# Substitutions in a nanobody against a bacterial secondary thiamine-phosphate synthase enzyme

Target enzyme: MVITRVFEIKTDGKLTLIDISGQVERLLRNSRLAEGIVTVFIPGNTVALTTVTCEGGKTSNQEQIWQKLQIFGSEPAETQLKTALIGTSLTVPFSRGQMHLDTWQQIVLVDFGQGERWHQITVQMQGE

Starting nanobody (VHH): EVQLVESGGGLVQAGGSLRLSCVASGIDDDLLQMAWYRQPPGNERDWVATILDETTYYADSVKGRFTVSRDNAKNTLYLQMNSLEPEDTATYYCWDFAYRIWGQGTLVTVSS

Modelled complex:
């Protein structure tokens, strides 16, 4: 069975990492699928998707990751390079209706763009 | 199947208030993200407000006057509209992002 869902998230252009794990988990729960894979995708060339681990729930790791990403610069070509290197798609397997993420592992959206913007995130679930 | 049904529209004088409801059926769980849009007569559909989990967002034209909320136990989305202006006259639509479905709409007419 293949189920495709979308949601939108607003970024404020402050160059942040946004945890979207809760939203993906909600859509997976609503699907009632027990086992399979979840693919998350965001279109565009100024945003990326990845996972980060914030051990002990510390959000300061996200800030440090963001600061290191700025070392590569902020010109349009450098922004496209960052999104290409990180990627705009990821896949997480799941069993018993739960994604195989580590305890502190989060799915994050990385927005390198400027200004307030809405981003459409596609969540495609394949399984049973 | 998931369906959305709006209600609560009507005729109201400027400065008045109105509360719209959007009932979702055909799903057992809470919907992740929903929105209100409106279509003024002869115009395109405009975004009004969005709710994602507990976070709310508003178009500039309605900030401070409109409040979006929901009751997850009833699968119902609300739009509380205060200080209504004639420019708020429109058919109001409920939208669910995940299922990509619209309701049928409810007409709001604000008279001066």
């Amino acid at each position: 069975m293949v189920i495709t869902r979308v949601f939108e998230i607003k970024t404020d252009g402050k160059l942040t990492l946004i945890d979207i794990s809760g939203q993906v988990e909600r859509l997976l729960r609503n699907s009632r699928l027990a086992e399979g894979i979840v693919t998350v995708f965001i279109p565009g060339n100024t945003v990326a998707l990845t996972t980060v681990t914030c051990e002990g729930g510390k959000t300061s790791n996200q800030e440090q990751i963001w600061q290191k990403l700025q070392i590569f610069g902020s010109e349009p070509a450098e922004t496209q390079l960052k999104t290409a290197l990180i990627g705009t798609s990821l896949t997480v397997p799941f069993s018993r209706g739960q994604m195989h993420l580590d305890t502190w592992q989060q799915i994050v959206l990385v927005d390198f763009g400027q200004g307030e913007r809405w981003h459409q995130i596609t969540v495609q679930m394949q399984g049973e | 199947e998931v369906q959305l049904v709006e209600s609560g529209g009507g005729l109201v004088q400027a400065g008045g208030s109105l509360r719209l409801s959007c009932v979702a059926s055909g799903i057992d769980d809470d919907l992740l993200q929903m929105a209100w849009y409106r279509q003024p007569p002869g115009n395109e559909r405009d975004w009004v407000a969005t709710i994602l989990d507990e976070t709310t967002y508003y178009a500039d034209s309605v900030k401070g006057r409109f409040t979006v909320s929901r009751d997850n136990a009833k699968n119902t989305l609300y739009l509380q509209m205060n200080s209504l202006e004639p420019e708020d006259t429109a058919t109001y639509y409920c939208w669910d992002f995940a299922y990509r479905i619209w309701g049928q709409g409810t007409l709001v007419t604000v008279s001066s």

The site spans a target helix carrying Gln23, Arg26, Leu27, Arg29 and Asn30, and strands carrying Arg5 through Lys10, Trp118 and Gln120. The nanobody's first binding loop, CDR1, meets the helix, nearby Arg32 and the strand at Phe7 and Glu8. CDR2 reaches target Arg26, Lys10 and Trp118, while CDR3 lies along Arg5, Val6 and Glu8.

All structures and outcomes here are computational predictions, not measurements. Numbering runs sequentially along each chain and follows no antibody scheme. Every substitution is in the binder, and each candidate is built from and compared with the current lead, initially the starting nanobody.

## p.Thr50Ser

In CDR2, p.Thr50Ser gives a large predicted loss. Binder Thr50 has no steady target contact, yet the serine variant cannot be placed reliably on the enzyme. Contacts do not explain this, though the missing methyl group might support the nanobody's own structure.

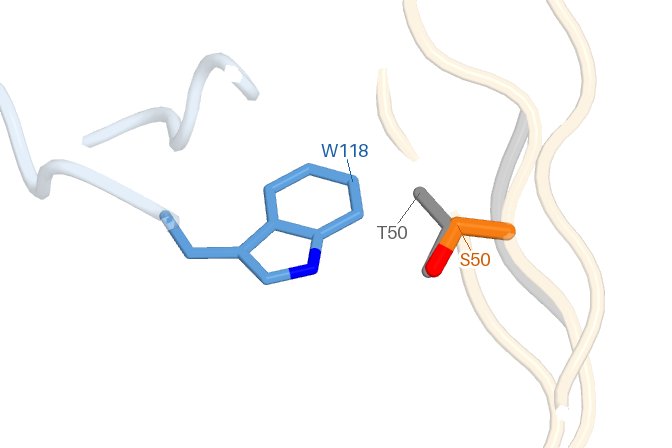
The p.Thr50Ser variant is overlaid on the lead's pose near target Trp118, with the old side chain gray, the new one orange and target residues blue. Each close-up shows one of several predicted models, with close polar atoms joined by dashes; some don't hold up in repeat predictions, and the text doesn't count them.

## p.Leu31Asn/p.Tyr99Ile

The pair p.Leu31Asn/p.Tyr99Ile is predicted to bind much worse. Leu31 in CDR1 only grazes target Arg26, while Tyr99 in CDR3 rests against target Arg5. The candidate has no dependable binding arrangement. Losing a flat ring beside arginine could matter, as could making position 31 polar.

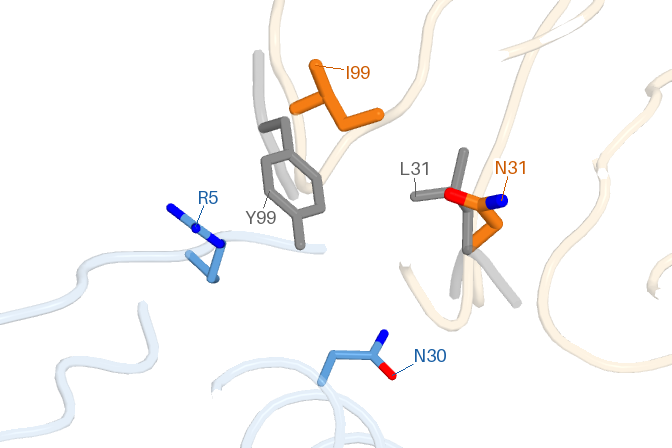
An overlay on the lead's pose shows p.Leu31Asn/p.Tyr99Ile with target Arg5 and Asn30.

## p.Tyr57Pro

A large predicted loss follows p.Tyr57Pro. The CDR2 tyrosine lies against target Lys10 and Trp118, whereas the proline variant's position is uncertain. Proline removes the aromatic surface and restricts the backbone, and either could be responsible.

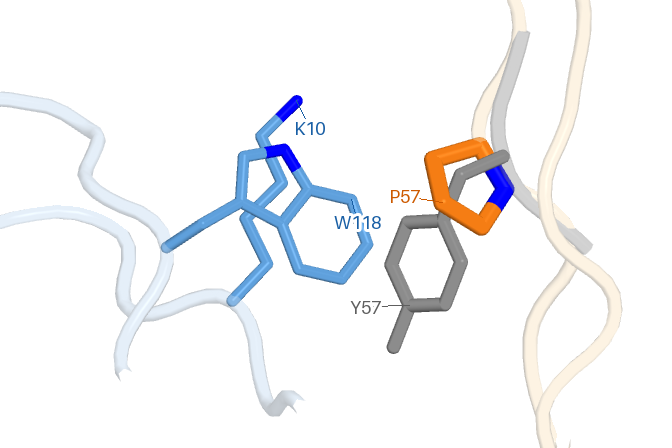
Target Lys10 and Trp118 appear with p.Tyr57Pro, overlaid on the lead's pose.

## p.Asp53Glu/p.Ala98Asp

With p.Asp53Glu/p.Ala98Asp, the nanobody is predicted to bind worse. Asp53 in CDR2 forms a salt bridge with target Arg26. Ala98 in CDR3 touches target Arg5 and shares a backbone-to-backbone hydrogen bond with target Val6. No convincing complex emerges, perhaps because the longer acid fits poorly at 53 or a charge is costly at 98.

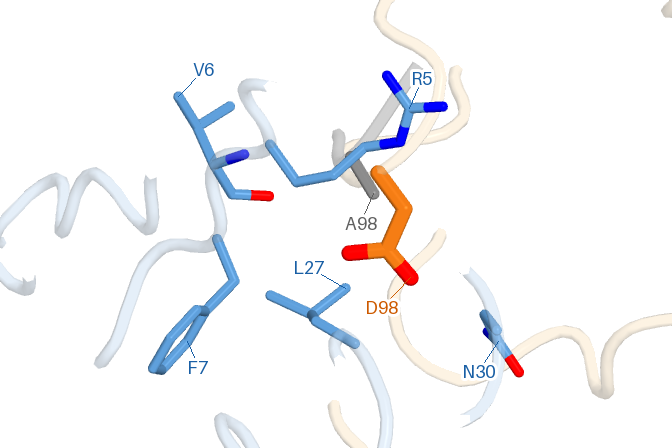
Here p.Ala98Asp is overlaid on the lead's pose among target Arg5, Val6, Phe7, Leu27 and Asn30.

## p.Asp28Gly/p.Asp53Tyr

Combining p.Asp28Gly/p.Asp53Tyr produces a large predicted loss. It removes the acids that pair binder Asp28, in CDR1, with target Arg32 and binder Asp53 with target Arg26, and leaves the binding orientation unresolved. Lost charge pairing is a plausible cause, though neither substitution is isolated.

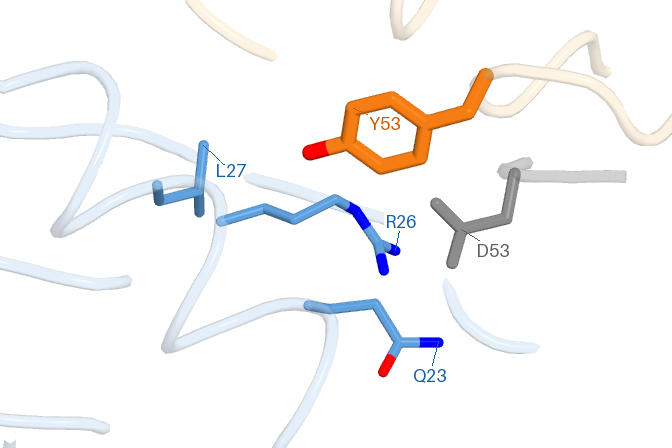
The p.Asp53Tyr substitution is shown with target Gln23, Arg26 and Leu27.

## p.Leu32Lys

The p.Leu32Lys candidate is predicted to bind far worse. Binder Leu32, in CDR1, nestles among target Phe7, Gln23, Arg26 and Leu27, where helix meets strand. The lysine variant finds no reliable placement, probably because a positive charge suits neither the nonpolar surface nor the neighboring arginine.

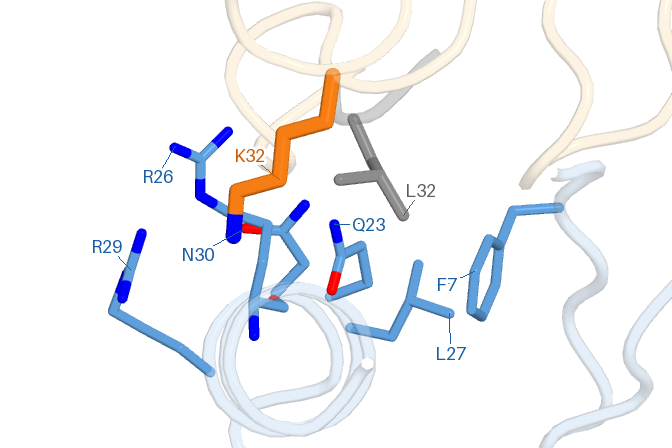
Overlaid on the lead's pose, p.Leu32Lys appears among target Phe7, Gln23, Arg26, Leu27, Arg29 and Asn30.

## p.Tyr57Phe/p.Tyr99Arg

For p.Tyr57Phe/p.Tyr99Arg, the predicted loss is large. One substitution strips the hydroxyl from the ring against target Lys10 and Trp118, and the other puts a positive charge where tyrosine meets target Arg5. The resulting complex is too uncertain to show which matters.

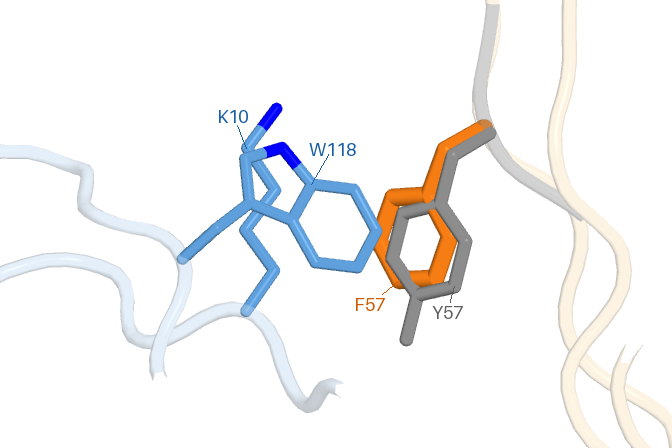
An overlay on the lead's pose shows p.Tyr57Phe beside target Lys10 and Trp118.

## p.Tyr57Leu

On its own, p.Tyr57Leu brings a large predicted loss. Tyrosine's packing against target Lys10 and Trp118 gives way to a poorly defined complex. Hydrophobicity alone seems insufficient here, since branched leucine lacks a ring's reach and flat face.

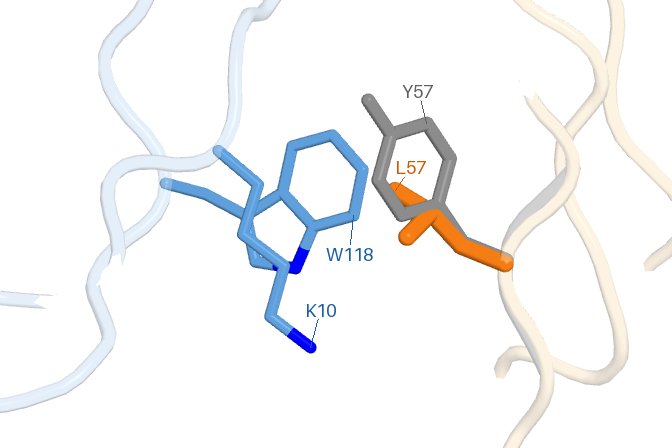
Target Lys10 and Trp118 are drawn with p.Tyr57Leu, overlaid on the lead's pose.

## p.Phe97Leu/p.Arg100Glu

The CDR3 pair p.Phe97Leu/p.Arg100Glu is predicted to bind much worse. In the lead, Phe97 contacts target Glu8 and Arg100 contacts target Val6, but the candidate cannot be positioned with confidence. The change of shape, the charge reversal or both could be at fault.

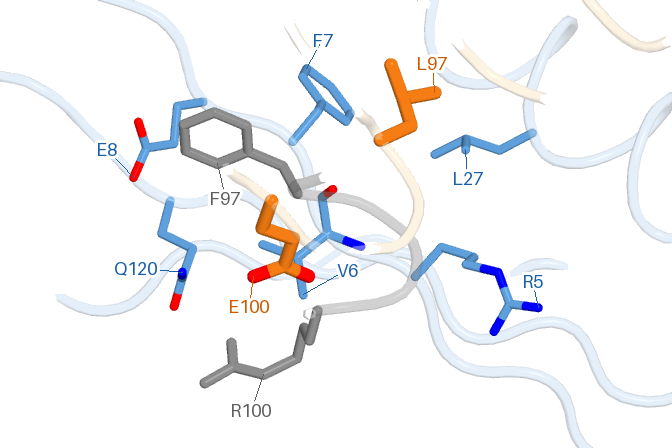
Both substitutions of p.Phe97Leu/p.Arg100Glu appear with target Arg5 through Glu8, Leu27 and Gln120.

## p.Asp28Glu/p.Tyr57Trp

The pair p.Asp28Glu/p.Tyr57Trp gives a predicted gain and becomes the current lead. Binder Glu28 keeps the salt bridge to target Arg32, and binder Trp57 keeps the packing against target Lys10 and Trp118. Elsewhere, binder Leu52 gains contact with target Gln23.

Both substitutions preserve the chemistry while extending the side chain. The broader indole may cover more of the target's lysine and tryptophan, and glutamate may reach its partner more easily, but the credit cannot be divided.

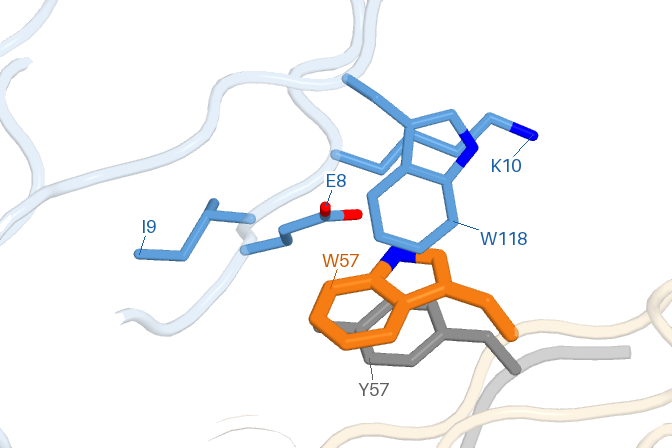
The p.Tyr57Trp substitution is shown with target Glu8, Ile9, Lys10 and Trp118.

## p.Phe97Lys

With p.Phe97Lys, the nanobody is predicted to bind worse. Phenylalanine touches target Glu8, while lysine touches both Val6 and Glu8, forms a salt bridge with Glu8 and hydrogen-bonds to Gln120. These added contacts do not explain a loss. Possibly they fail to repay the cost of stripping water from the charged groups.

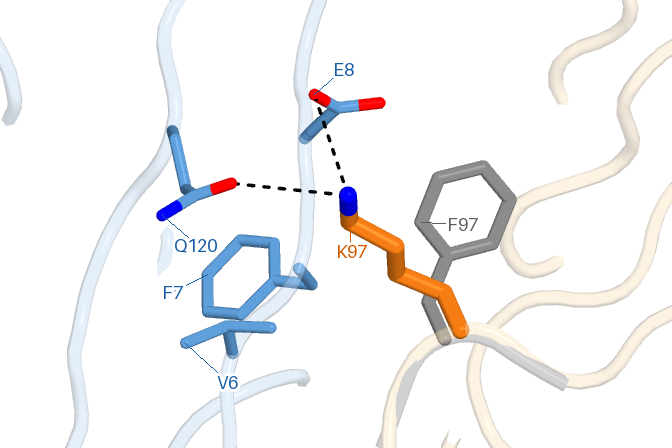
Target Val6, Phe7, Glu8 and Gln120 are drawn around p.Phe97Lys.

## p.Phe97Val

At the same position, p.Phe97Val yields a predicted gain and is carried forward. Packing extends from target Glu8 alone to Val6, Phe7 and Glu8. Valine is compact and favors an extended backbone, which may let CDR3 settle closer to the target strand.

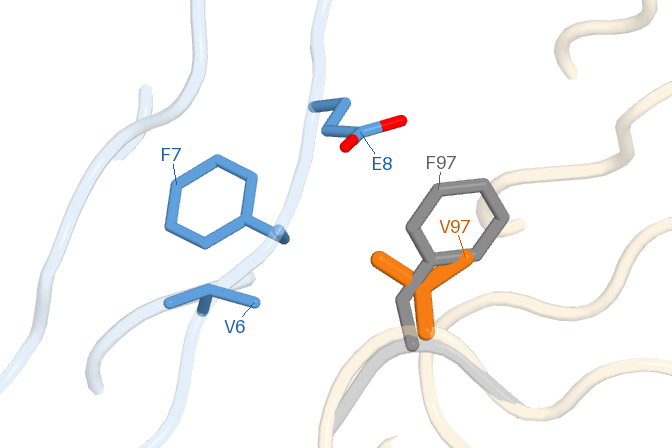
Target Val6, Phe7 and Glu8 are drawn around p.Phe97Val.

## p.Glu28Gln/p.Ala98Phe

A large predicted loss accompanies p.Glu28Gln/p.Ala98Phe. Neutral Gln28 gives up the salt bridge and merely brushes target Arg32. Binder Phe98 trades alanine's contact with target Arg5 for Val6, Phe7 and Leu27, and binder Tyr99 also loses Arg5. The missing charge, a loop displaced by the bulky ring, or both may outweigh the new packing.

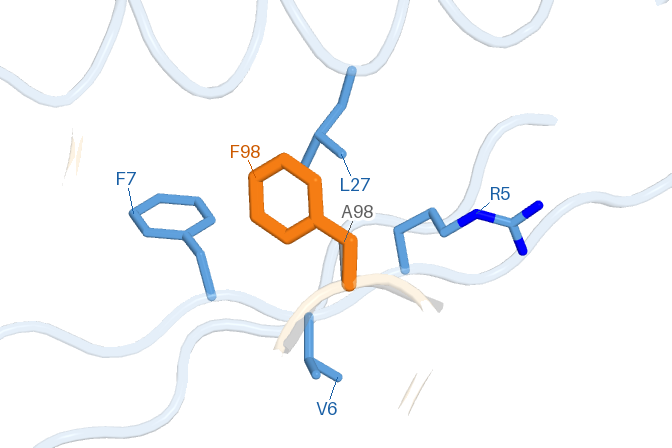
The p.Ala98Phe substitution appears with target Arg5, Val6, Phe7 and Leu27.

## p.Tyr99Arg

Alone, p.Tyr99Arg leaves predicted binding essentially unchanged, so the lead keeps tyrosine. Arginine still lies against target Arg5 despite their like charges. Binder Asp30 gains a hydrogen bond to target Asn30, while binder Val97 loses target Val6 and Phe7, changes that may offset each other. This tolerance casts suspicion on p.Tyr57Phe in the earlier pair, although the background now differs.

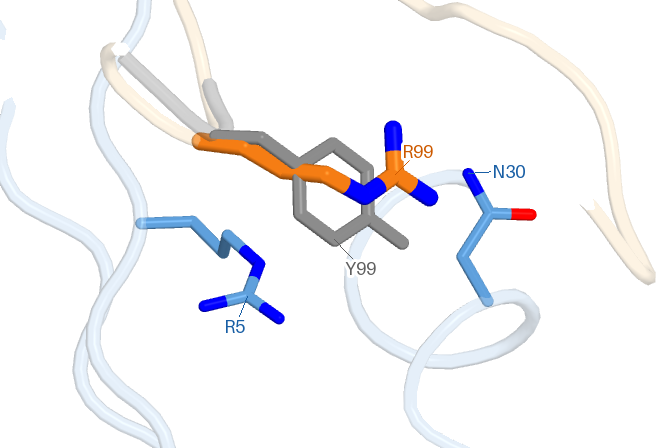
Here p.Tyr99Arg is shown beside target Arg5 and Asn30.

## p.Leu32Tyr/p.Trp57Glu

The p.Leu32Tyr/p.Trp57Glu candidate is predicted to bind far worse. In the current lead, Leu32 sits among target Phe7, Gln23, Arg26 and Leu27, and Trp57 covers target Ile9, Lys10 and Trp118. Changing both leaves no trustworthy arrangement. Tyrosine may crowd the first patch, and glutamate offers no ring for the second.

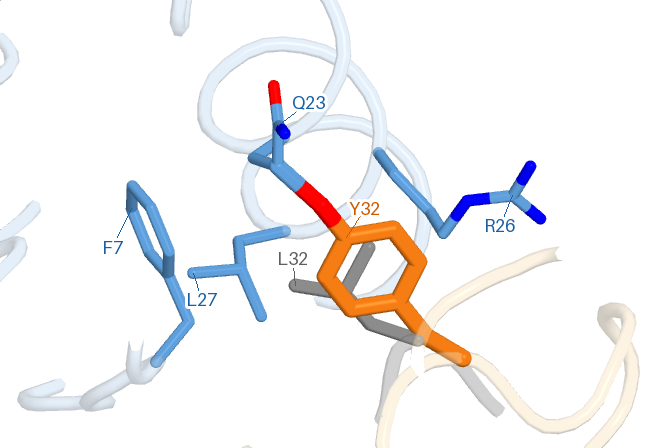
Target Phe7, Gln23, Arg26 and Leu27 are shown with p.Leu32Tyr.

## p.Trp57Tyr/p.Ala98Asp

Together, p.Trp57Tyr/p.Ala98Asp cause a large predicted loss. The restored tyrosine keeps target Lys10 and Trp118 but loses Ile9. Binder Asp98 retains alanine's contact with target Arg5, adds a salt bridge to it and reaches target Leu27. Meanwhile, binder Leu52 gains target Phe7 and binder Tyr99 loses target Arg5. The smaller ring or a charge beside nonpolar Leu27 may cost more than the salt bridge returns.

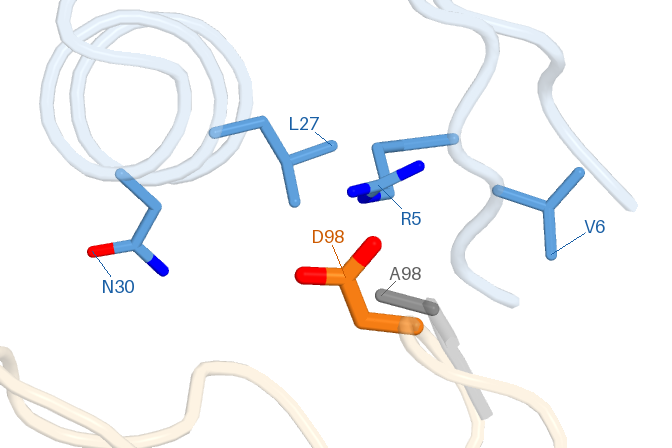
The p.Ala98Asp substitution is drawn with target Arg5, Val6, Leu27 and Asn30.

## p.Asp29Tyr/p.Ala98Pro

With p.Asp29Tyr/p.Ala98Pro, the nanobody is predicted to bind better, and both substitutions enter the current lead. In CDR1, Tyr29 keeps aspartate's contact with target Asn30 but gives up its salt bridges to target Arg29 and Arg32. Binder Pro98 extends packing from target Arg5 to Val6 and Leu27 as well. Binder Leu32 loses target Phe7, and binder Val97 loses target Val6 and Phe7.

Proline may stiffen CDR3 while adding a modest nonpolar surface. The gain belongs to the pair, however, and comes despite the lost contacts.

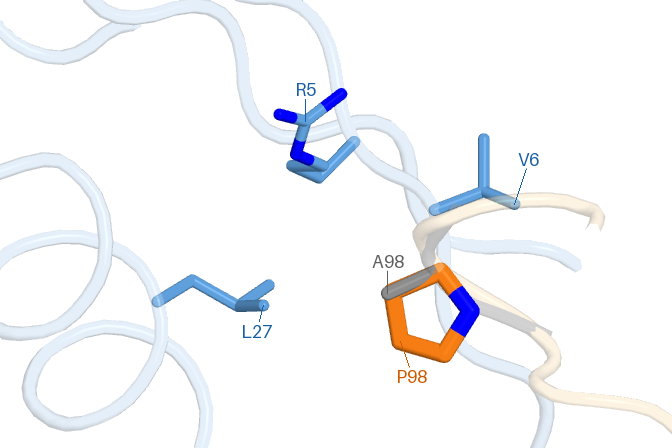
Here p.Ala98Pro appears with target Arg5, Val6 and Leu27.

## p.Tyr99Phe

Removing a hydroxyl through p.Tyr99Phe results in a predicted loss. Both rings rest on target Arg5, so the contacts offer no explanation. Since arginine is tolerated here in an earlier lead, a polar tip may be useful.

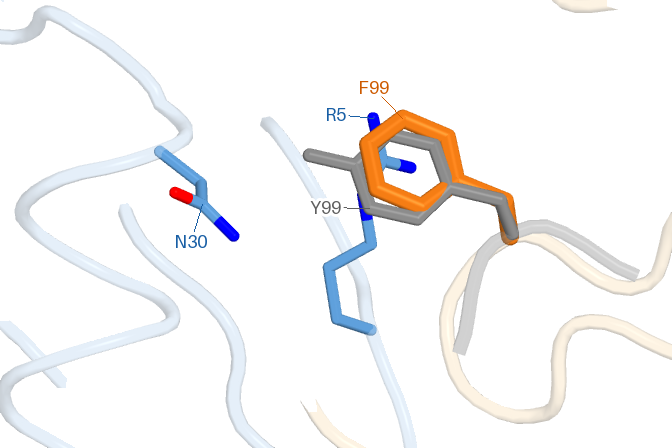
Target Arg5 and Asn30 are drawn beside p.Tyr99Phe.

## p.Thr50Arg/p.Leu52Trp

The CDR2 pair p.Thr50Arg/p.Leu52Trp is predicted to bind much worse. In the lead, Thr50 only skims target Trp118 and Leu52 lies against target Gln23. The candidate has no well-defined placement, possibly because one or both larger side chains crowd the interface.

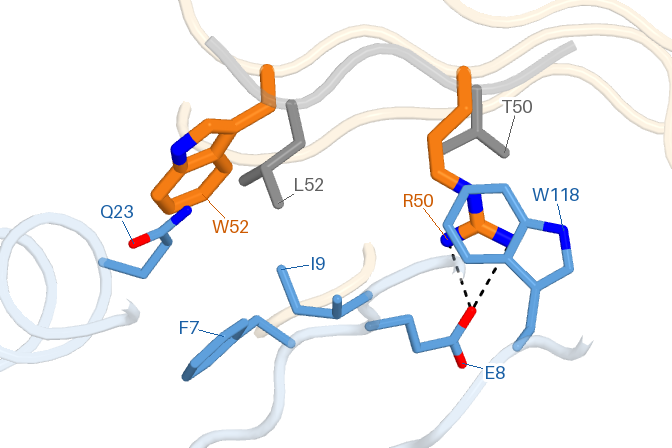
The pair p.Thr50Arg/p.Leu52Trp is shown with target Phe7, Glu8, Ile9, Gln23 and Trp118.

## The final design

The best design overall carries p.Asp28Glu/p.Asp29Tyr/p.Tyr57Trp/p.Phe97Val/p.Ala98Pro. It is predicted to bind far better than the starting nanobody, and its interface is modelled with confidence.

Final sequence: EVQLVESGGGLVQAGGSLRLSCVASGIEYDLLQMAWYRQPPGNERDWVATILDETTWYADSVKGRFTVSRDNAKNTLYLQMNSLEPEDTATYYCWDVPYRIWGQGTLVTVSS

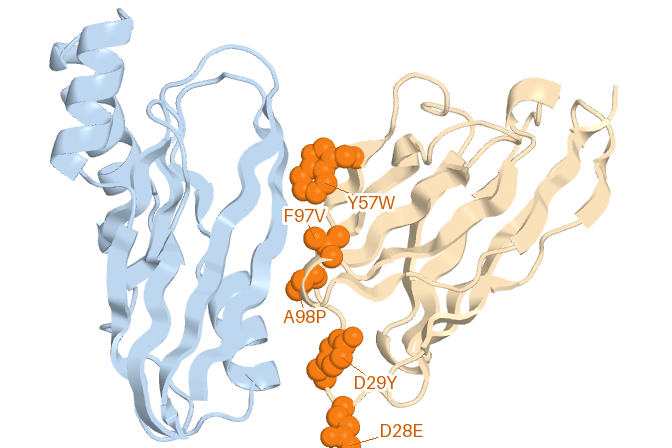
The whole final complex has the target in pale blue, the binder in pale orange and the side chains that differ from the start as orange spheres.

## What this target wants from a binder

Along the target strands, the predictions favor a broad aromatic residue at binder position 57, with tryptophan covering target Ile9, Lys10 and Trp118. In CDR3 they favor compact valine at 97 against target Glu8, proline at 98 (tested only alongside binder Tyr29) against target Arg5, Val6 and Leu27, and a polar-tipped residue such as tyrosine at 99. Binder Gln33 hydrogen-bonds to the backbone of target Glu8, and framework Trp47 meets target Trp118, though no candidate varies either.

Around the helix, the predictions favor leucine at binder position 32 and retention of Thr50 and Leu52. The target's arginines appear to suit acids at binder positions 28, 30 and 53. In the final complex, binder Asp30 pairs with target Arg29 and binder Asp53 with target Arg26, although no acid's contribution is isolated.

The predictions argue against lysine at 32 or 97, serine at 50, proline or leucine at 57, and phenylalanine at 99. Paired substitutions also cast doubt on aspartate or phenylalanine at 98 and on extra bulk at 50 and 52. Overall, they favor side chains whose shape fits the local surface, and an added salt bridge does not by itself ensure a predicted gain.